Fitting a nanobody to the toxin Txe

A glutamate sits in the middle of a helical face of Txe, a charged side chain in the company of aromatic and aliphatic neighbors. That face, together with the strand near the start of the chain, is our site on this plasmid-encoded bacterial toxin, and our binder is a nanobody. Every structure and outcome we discuss is a model's prediction, and none has been checked by experiment.

Here is the target: MIEIFWGDYFKKRYKKWFQKNQNLANIFEMRVTEFSTNPFNPVLKTHSLSGRLSGCWAFRINYKFRIIFRFLDENKTKVQLIDIGSHGEVY

And here is the starting nanobody: QVQLAESGGGLVQAGGSLRLSCAASGRISSLSVMGWFRQAPGKERDFVAGIDLAIDFTYYADSVKGRFTITRDNYKNTLYLQMDSLKPEDTAVYYCKGLNLGVGGSYVYEVWGQGTLVTVSS

The predicted pose of the binder on its target:
């Protein structure tokens, strides 16, 4: 179980994403809940990122959309959500 | 935490209306999402309608769009589902759900009410 923090940028991106993807609201809620229980649940395909996003991680909402986040502590019990969108939008 | 209790279910003729209520004990404002789900006999629990409290935005399953309206009353800590133009297919136990998605920096959790039965007769 982990503690989740929404950054101001993530809130703005979430609002735009949600307004265009209302049909995915229930899936988003389920994935964030699964993520909070076990961020490495295989269904999420959680992985670390490189390049300009080095130090960040991603998990998938579905085949198209993912959330970018970072861990805030060494024990990986706290995360900050950074961005949401498709591959081209967030990478 | 928050506890949820539904009311307002009952028997209604097709074409009729009902209004469901979901009373919260505790701080309803600690939730980031609230919604309604329903479970017909022999089926899985299905999404009906939701409200994202952080962006004040409502969303609906396709099967209920235009017929159902979700609203809330912050003074009473109550979520409502106005159900109009009811069909026999709407017969189900209706559940209220509250969800905290960590918007304000917290653990994610969900809470469910006990359910209220809606029966729509032809």
């Amino acid at each position: 179980m982990i503690e989740i923090f929404w950054g101001d940028y993530f809130k703005k991106r979430y609002k735009k994403w949600f307004q265009k993807n209302q049909n995915l609201a229930n899936i988003f809620e389920m994935r964030v809940t699964e993520f909070s229980t076990n961020p490495f649940n295989p269904v999420l395909k959680t992985h670390s990122l490189s390049g300009r996003l080095s130090g960040c991680w991603a998990f998938r909402i579905n085949y198209k959309f993912r959330i970018i986040f970072r861990f805030l502590d060494e024990n990986k019990t706290k995360v900050q959500l950074i961005d949401i969108g498709s591959h081209g939008e967030v990478y | 935490q928050v506890q949820l209790a539904e009311s307002g279910g009952g028997l209604v003729q097709a074409g009729g209306s009902l209004r469901l209520s979901c009373a919260a004990s505790g701080r309803i404002s600690s939730l980031s999402v609230m919604g309604w789900f329903r479970q017909a006999p022999g089926k899985e629990r299905d999404f009906v309608a939701g409200i994202d409290l952080a962006i004040d935005f409502t969303y609906y399953a396709d099967s209920v769009k235009g017929r159902f309206t979700i609203t809330r009353d912050n003074y009473k800590n109550t979520l409502y589902l106005q159900m109009d133009s009811l069909k026999p297919e709407d017969t189900a136990v209706y559940y209220c759900k509250g969800l905290n998605l960590g918007v304000g920096g917290s653990y994610v959790y969900e809470v469910w009410g006990q359910g209220t039965l809606v029966t729509v007769s032809s």

We number each chain sequentially, without an antibody numbering scheme. The glutamate is the target's E29. At the outset, the binder's CDR2 loop lies against target residues Y14, K15, F18, Q22 and A25, while CDR3 runs from around E29 to the stretch between M1 and W6. All changes are in the binder, and each mutant is made from the best design so far, which we call the parent.

We begin with D52->G + Y59->F + Y107->W. In CDR2, D52 hydrogen-bonds to the target's Y14 and rests against it, while Y59 lies on F18 and A25 and both touches and hydrogen-bonds to E29. In CDR3, Y107 covers the target's M1, I2 and E3. In simulations of the complex, this variant is predicted to bind far less favorably than the parent. It has no reliable pose, so we cannot read its contacts. Removing hydrogen-bonding groups while enlarging a ring could be too much, but we cannot single out a cause. We keep the starting design.

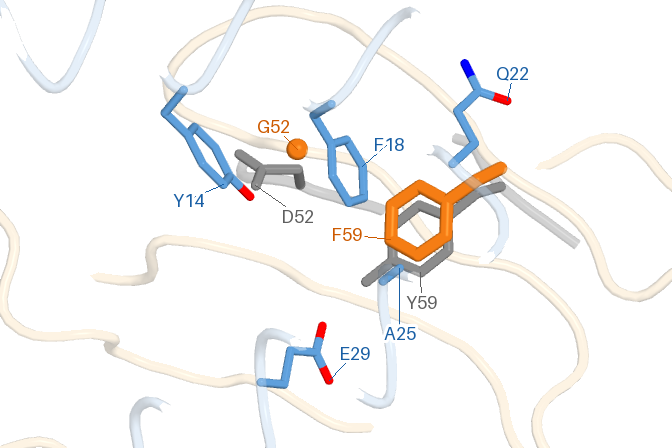
Y59->F and D52->G are shown near target residues Y14, F18, Q22, A25 and E29, with old side chains in gray, new ones in orange and the target's residues in blue. In every panel, a dashed line is a polar contact in that particular model; the text follows the consensus of the predictions, so the two can differ.

Now consider G105->N. This CDR3 glycine only grazes the target's E3, I4 and F5. The predicted effect is to reduce binding relative to the parent. The asparagine settles against F5, but the binder's Y107 loses touch with M1. Perhaps the loop needs glycine's small size or flexibility to lie along the strand. The glycine stays.

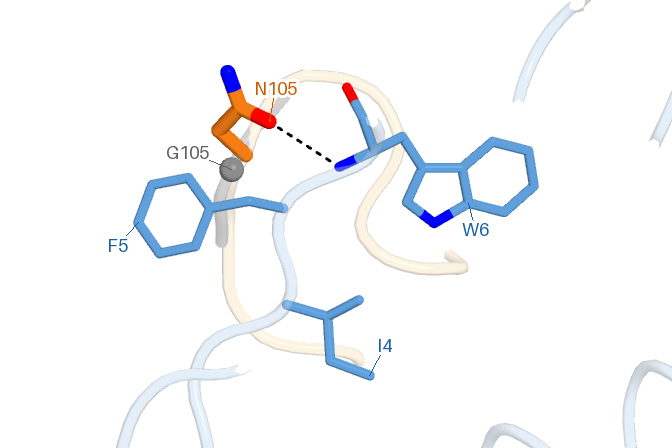
G105->N is shown with target residues I4, F5 and W6.

Next is D52->N alone, at the aspartate that leans on and hydrogen-bonds to the target's Y14. The binder bearing it is expected to stick about as well as the parent. Asparagine keeps both interactions. The two side chains are similar in shape and both can accept a hydrogen bond, so the negative charge seems dispensable. With no clear gain, the parent is unchanged.

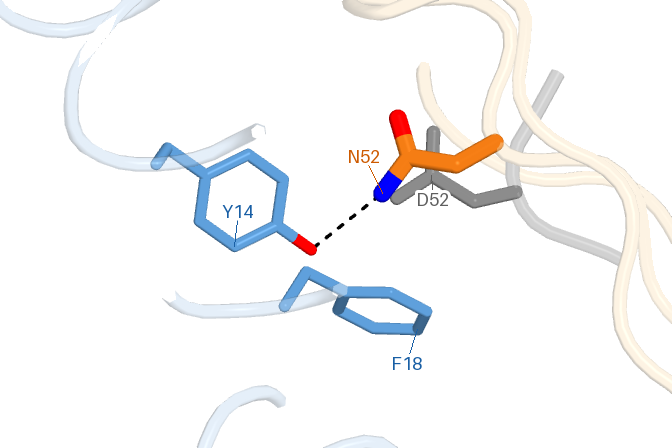
D52->N is shown with target residues Y14 and F18.

With Y107->P we replace the ring that covers the target's M1, I2 and E3. In complex with the target, this mutant is predicted to bind less favorably than the parent. Proline makes no lasting contact, and although the binder's I55 picks up Y14, the backbone hydrogen bond between binder S106 and target I4 disappears. Proline restricts the backbone and lacks an amide hydrogen, so it may pull its neighbor away from the strand. We leave this change behind.

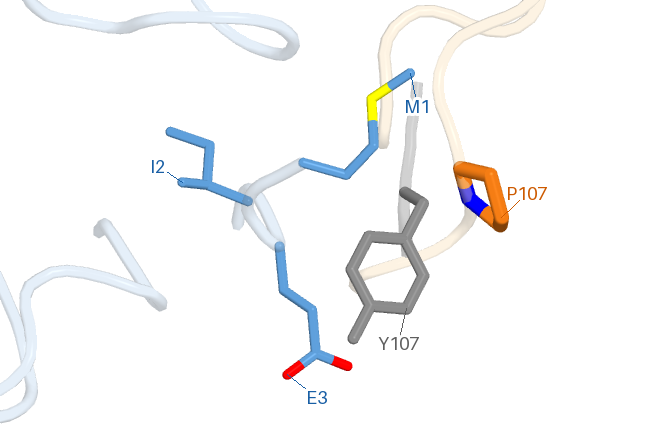
Y107->P is shown with target residues M1, I2 and E3.

Take A54->V + K97->R, in CDR2 and at the base of CDR3. Neither original residue is in steady contact with the target. What the pair does, according to the prediction, is improve binding over the parent. R97 forms a salt bridge with the target's E29. V54 still has no steady partner, though the adjacent I55 gains contact with Y14. Arginine's longer reach and broad charged tip plausibly find a carboxylate that lysine misses, but the two changes come together and share the credit. This mutant becomes the parent.

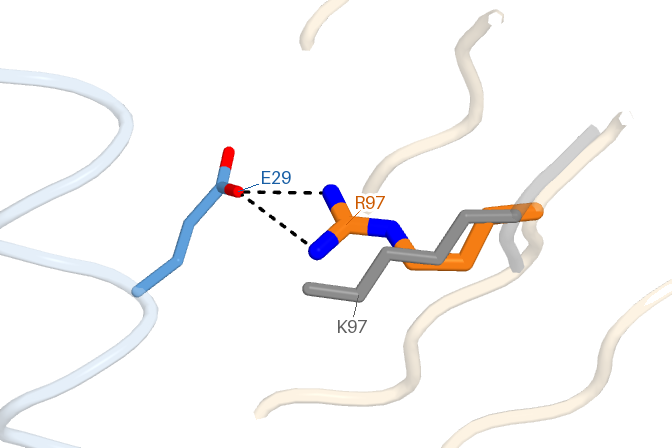
K97->R is shown with target residue E29.

Our next change is F57->R, at a CDR2 ring that rests on the target's F18 and Q22. The binder carrying it is predicted to stick better than the parent. Arginine keeps the contact with F18 and gives up Q22. Its long side chain can lie against an aromatic ring while the charged end stays in water, which may suit this spot, but the contacts alone do not explain the gain. We carry R57 forward.

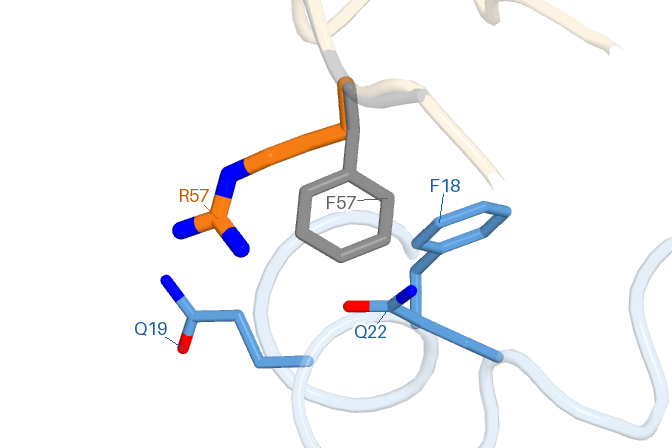
F57->R is shown with target residues F18, Q19 and Q22.

Then comes L99->V, shortening a CDR3 side chain that presses against the target's E29. From simulations of the complex, the variant is expected to bind less favorably than the parent. Valine still touches E29, but the surroundings shift. Binder V54 gains W6 and Y14, while binder V33, F47 and R57 lose E29, N26 and F18, respectively. The binder's E110 also comes close to E29, putting two negative charges together. That repulsion and the lost packing may account for the result. The parent keeps its leucine.

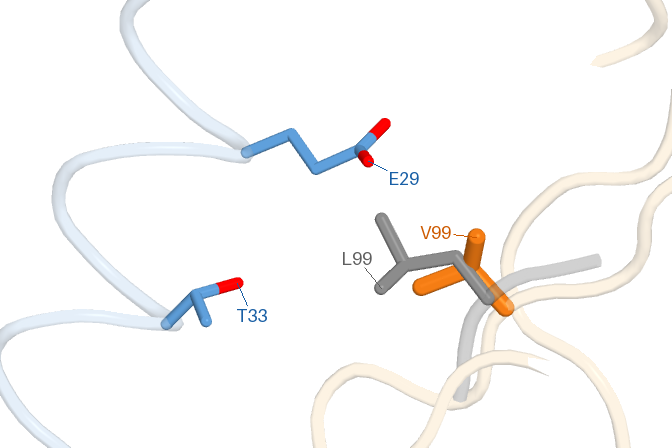
L99->V is shown with target residues E29 and T33.

Back in CDR2, we have R57->Y + Y59->M. R57 lies against the target's F18, and Y59 rests on F18 and A25 while hydrogen-bonding to E29. The computed effect is a reduction in binding relative to the parent. Y57 touches F18 and Q22 and hydrogen-bonds to Q22, and binder V54 reaches Y14. However, M59 finds no stable contact, and binder V33 and F47 come away from E29 and N26. A flexible methionine may be a poor substitute for the flat ring at 59, though this pair does not isolate it. Neither change is kept.

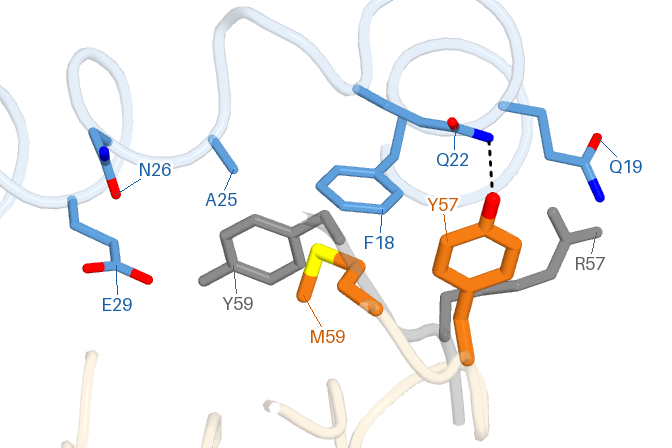
Y59->M and R57->Y are shown with target residues F18, Q19, Q22, A25, N26 and E29.

At the same positions, consider R57->G + Y59->K, again replacing the arginine on the target's F18 and the tyrosine spanning F18, A25 and E29. This binder is expected to stick far worse than the parent. The model cannot place it with confidence. Glycine has no side chain and lysine brings charge toward a largely nonpolar patch, so poor coverage of F18 and A25 is a reasonable guess. The parent stands.

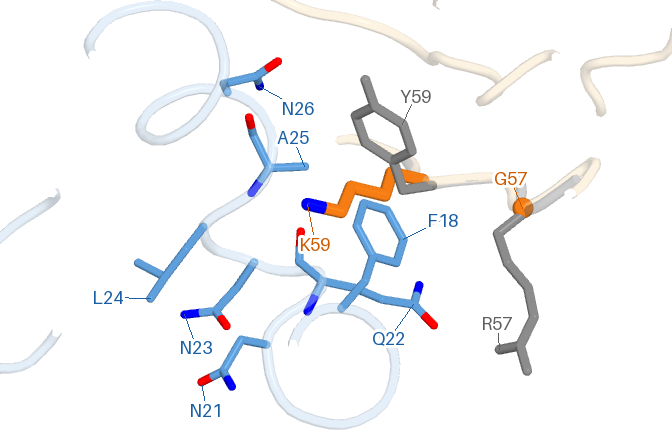
Y59->K and R57->G, laid onto the parent's pose, are shown with target residues F18, N21, Q22, N23, L24, A25 and N26.

Now we turn to V33->D + G105->Y. V33, in CDR1, sits against the target's E29, and G105 skims E3, I4 and F5. In simulation, the variant is predicted to bind far less favorably than the parent. No dependable pose emerges. Aspartate would put a negative charge beside E29, and tyrosine would add bulk where asparagine is already unfavorable. Either or both could be responsible, and we keep neither.

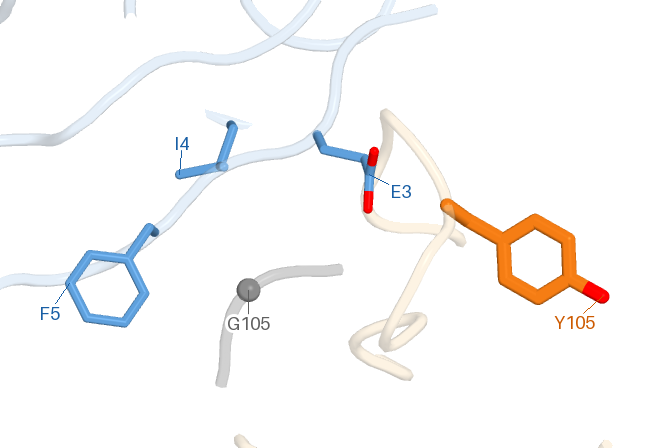
G105->Y, laid onto the parent's pose, is shown with target residues E3, I4 and F5.

Y107->F removes just the hydroxyl from the ring lying over the target's M1, I2 and E3. What this does to predicted binding, relative to the parent, is essentially nothing. Phenylalanine covers the same residues, suggesting that the hydroxyl contributes little. We stay with the parent.

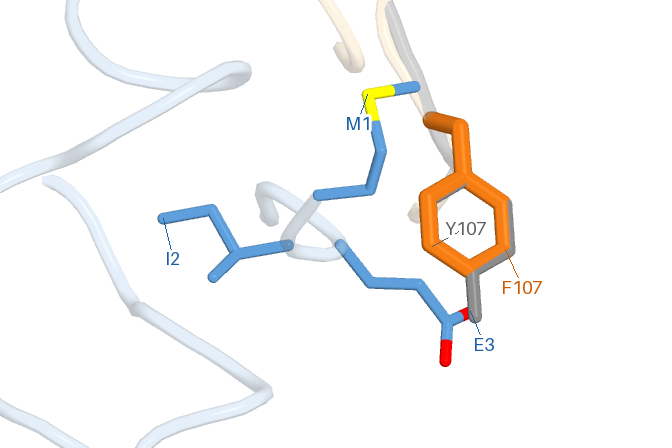
Y107->F is shown with target residues M1, I2 and E3.

Y107->S removes the whole ring from that patch of M1, I2 and E3. The binder bearing it is modelled to stick about as well as the parent. Serine only brushes I2 and E3. Elsewhere, binder V54 gains the target's W6, and R57 approaches the similarly charged K15. So the ring itself appears optional, and the earlier trouble with proline more likely comes from the backbone. The parent is again unchanged.

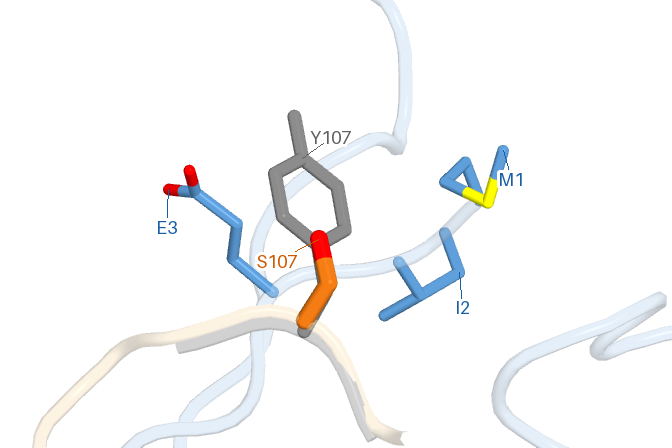
Y107->S is shown with target residues M1, I2 and E3.

Next we have D52->N + V108->A. D52 touches and hydrogen-bonds to the target's Y14, and V108, in CDR3, rests on T33 and S36. In simulations with the target, this variant is predicted to bind more favorably than the parent. N52 retains the hydrogen bond, with less packing on Y14. A108 now lies against V32 and its backbone hydrogen-bonds to S36, while binder L101 loses contact with F28. A smaller side chain may let the loop approach the helix more closely. The earlier neutral result for D52->N points toward the alanine, but it comes from a different parent. We carry both changes forward.

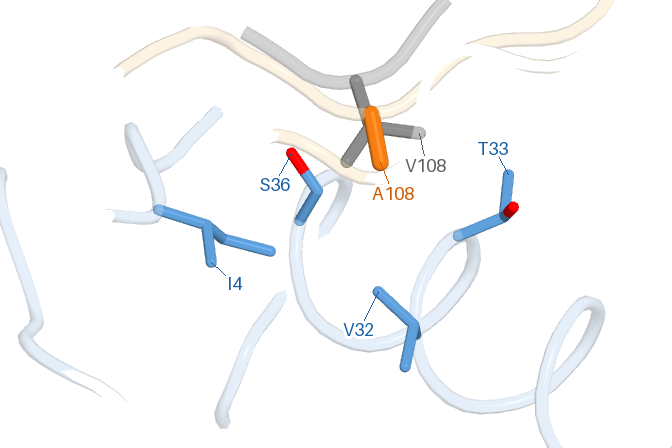
V108->A is shown with target residues I4, V32, T33 and S36.

Consider L99->V + Y107->F + E110->A, all in CDR3. L99 presses on the target's E29, Y107 covers M1, I2 and E3, and E110 has no steady contact. The predicted effect is to improve binding over the parent. V99 lightly touches E29 and T33, F107 keeps the tyrosine's contacts, and A110 just reaches T33. Binder V54 gains Y14, L101 regains F28, and framework residue F37 takes over from F47 on the target's N26. Recall that L99->V alone is unfavorable and brings E110 near E29. Removing that charge may be what lets valine work here, although the parent also differs and no mutant isolates E110->A. All three changes enter the new parent.

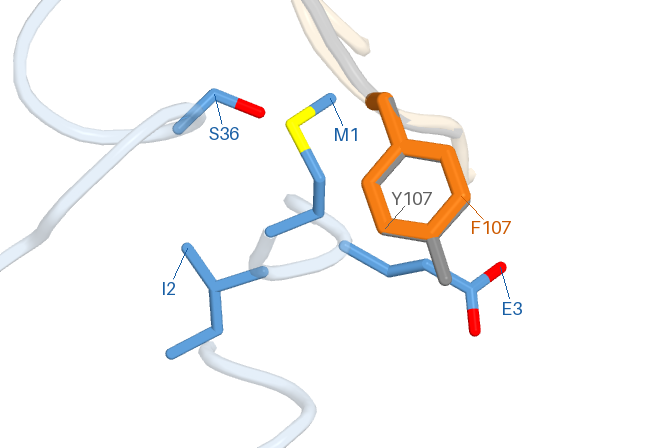
Y107->F is shown with target residues M1, I2, E3 and S36.

Now take R57->Y + V99->L + L101->I. In this parent, R57 merely grazes the target's Q19, and V99 grazes E29 and T33. L101, in CDR3, nestles among W6, F28, E29 and V32, and its backbone hydrogen-bonds to W6. The resulting binder is predicted to stick far worse than the parent. Y57 meets F18 and hydrogen-bonds to Q22, L99 rests on E29, and F47 returns to N26. But I101 holds only its packing and hydrogen bond with W6, and binder A108 loses T33. Isoleucine branches closer to the backbone and may fail to fill leucine's pocket, though the other changes could contribute. We keep the parent.

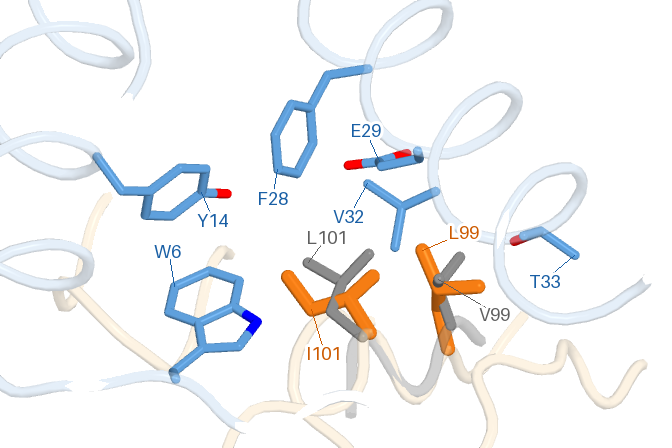
L101->I and V99->L are shown with target residues W6, Y14, F28, E29, V32 and T33.

We come to N52->L + V99->L + G102->P. N52 hydrogen-bonds to the target's Y14 and touches F18, V99 skims E29 and T33, and G102 in CDR3 skims I4, F5 and W6. From simulations of the complex, the variant is expected to bind far less favorably than the parent. Its placement is too uncertain to interpret. Leucine's side chain cannot hydrogen-bond to Y14, and proline could distort the loop beside L101, but these remain guesses. None of the changes is kept.

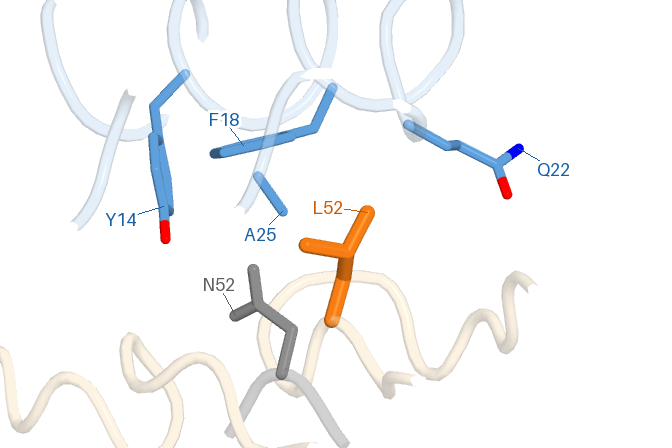
N52->L is shown with target residues Y14, F18, Q22 and A25.

The best design overall therefore carries D52->N + A54->V + F57->R + K97->R + L99->V + Y107->F + V108->A + E110->A. It is predicted to bind far better than the starting nanobody, with a confidently modelled interface.

Here is its sequence: QVQLAESGGGLVQAGGSLRLSCAASGRISSLSVMGWFRQAPGKERDFVAGINLVIDRTYYADSVKGRFTITRDNYKNTLYLQMDSLKPEDTAVYYCRGVNLGVGGSFAYAVWGQGTLVTVSS

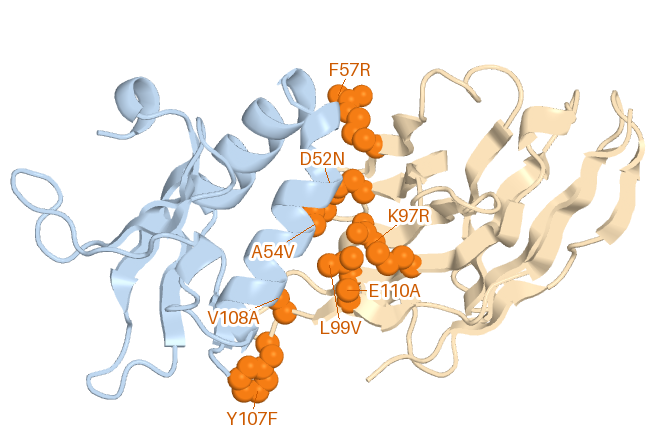
The whole final complex is shown with the target in pale blue, the binder in pale orange and the side chains that differ from the start as orange spheres.

So what does Txe want from a binder? Around its E29, the predictions favor arginine at binder position 97 for a salt bridge, a nonpolar valine at 33, and valine at 99 in the company of alanine at 110. For the patch containing its Y14, F18 and A25, they favor a small hydrogen-bonding residue at 52, aliphatic side chains at 54 and 55, and tyrosine at 59. Arginine is preferred to phenylalanine at 57, for reasons the contacts leave open.

Along CDR3, the predictions favor leucine at 101 among the target's W6, F28, E29 and V32, and a loop that can make backbone hydrogen bonds from 101 to W6, from 106 to I4 and from 108 to S36. That goes with glycine at 102 and 105 and a small alanine at 108, while 107 accepts tyrosine, phenylalanine or serine. They disfavor proline at 107 and added bulk at 105. With less certainty, since these changes come in combinations, they also argue against acidic side chains near E29, losing the ring at 59 or the hydrogen bond at 52, isoleucine at 101 and proline at 102.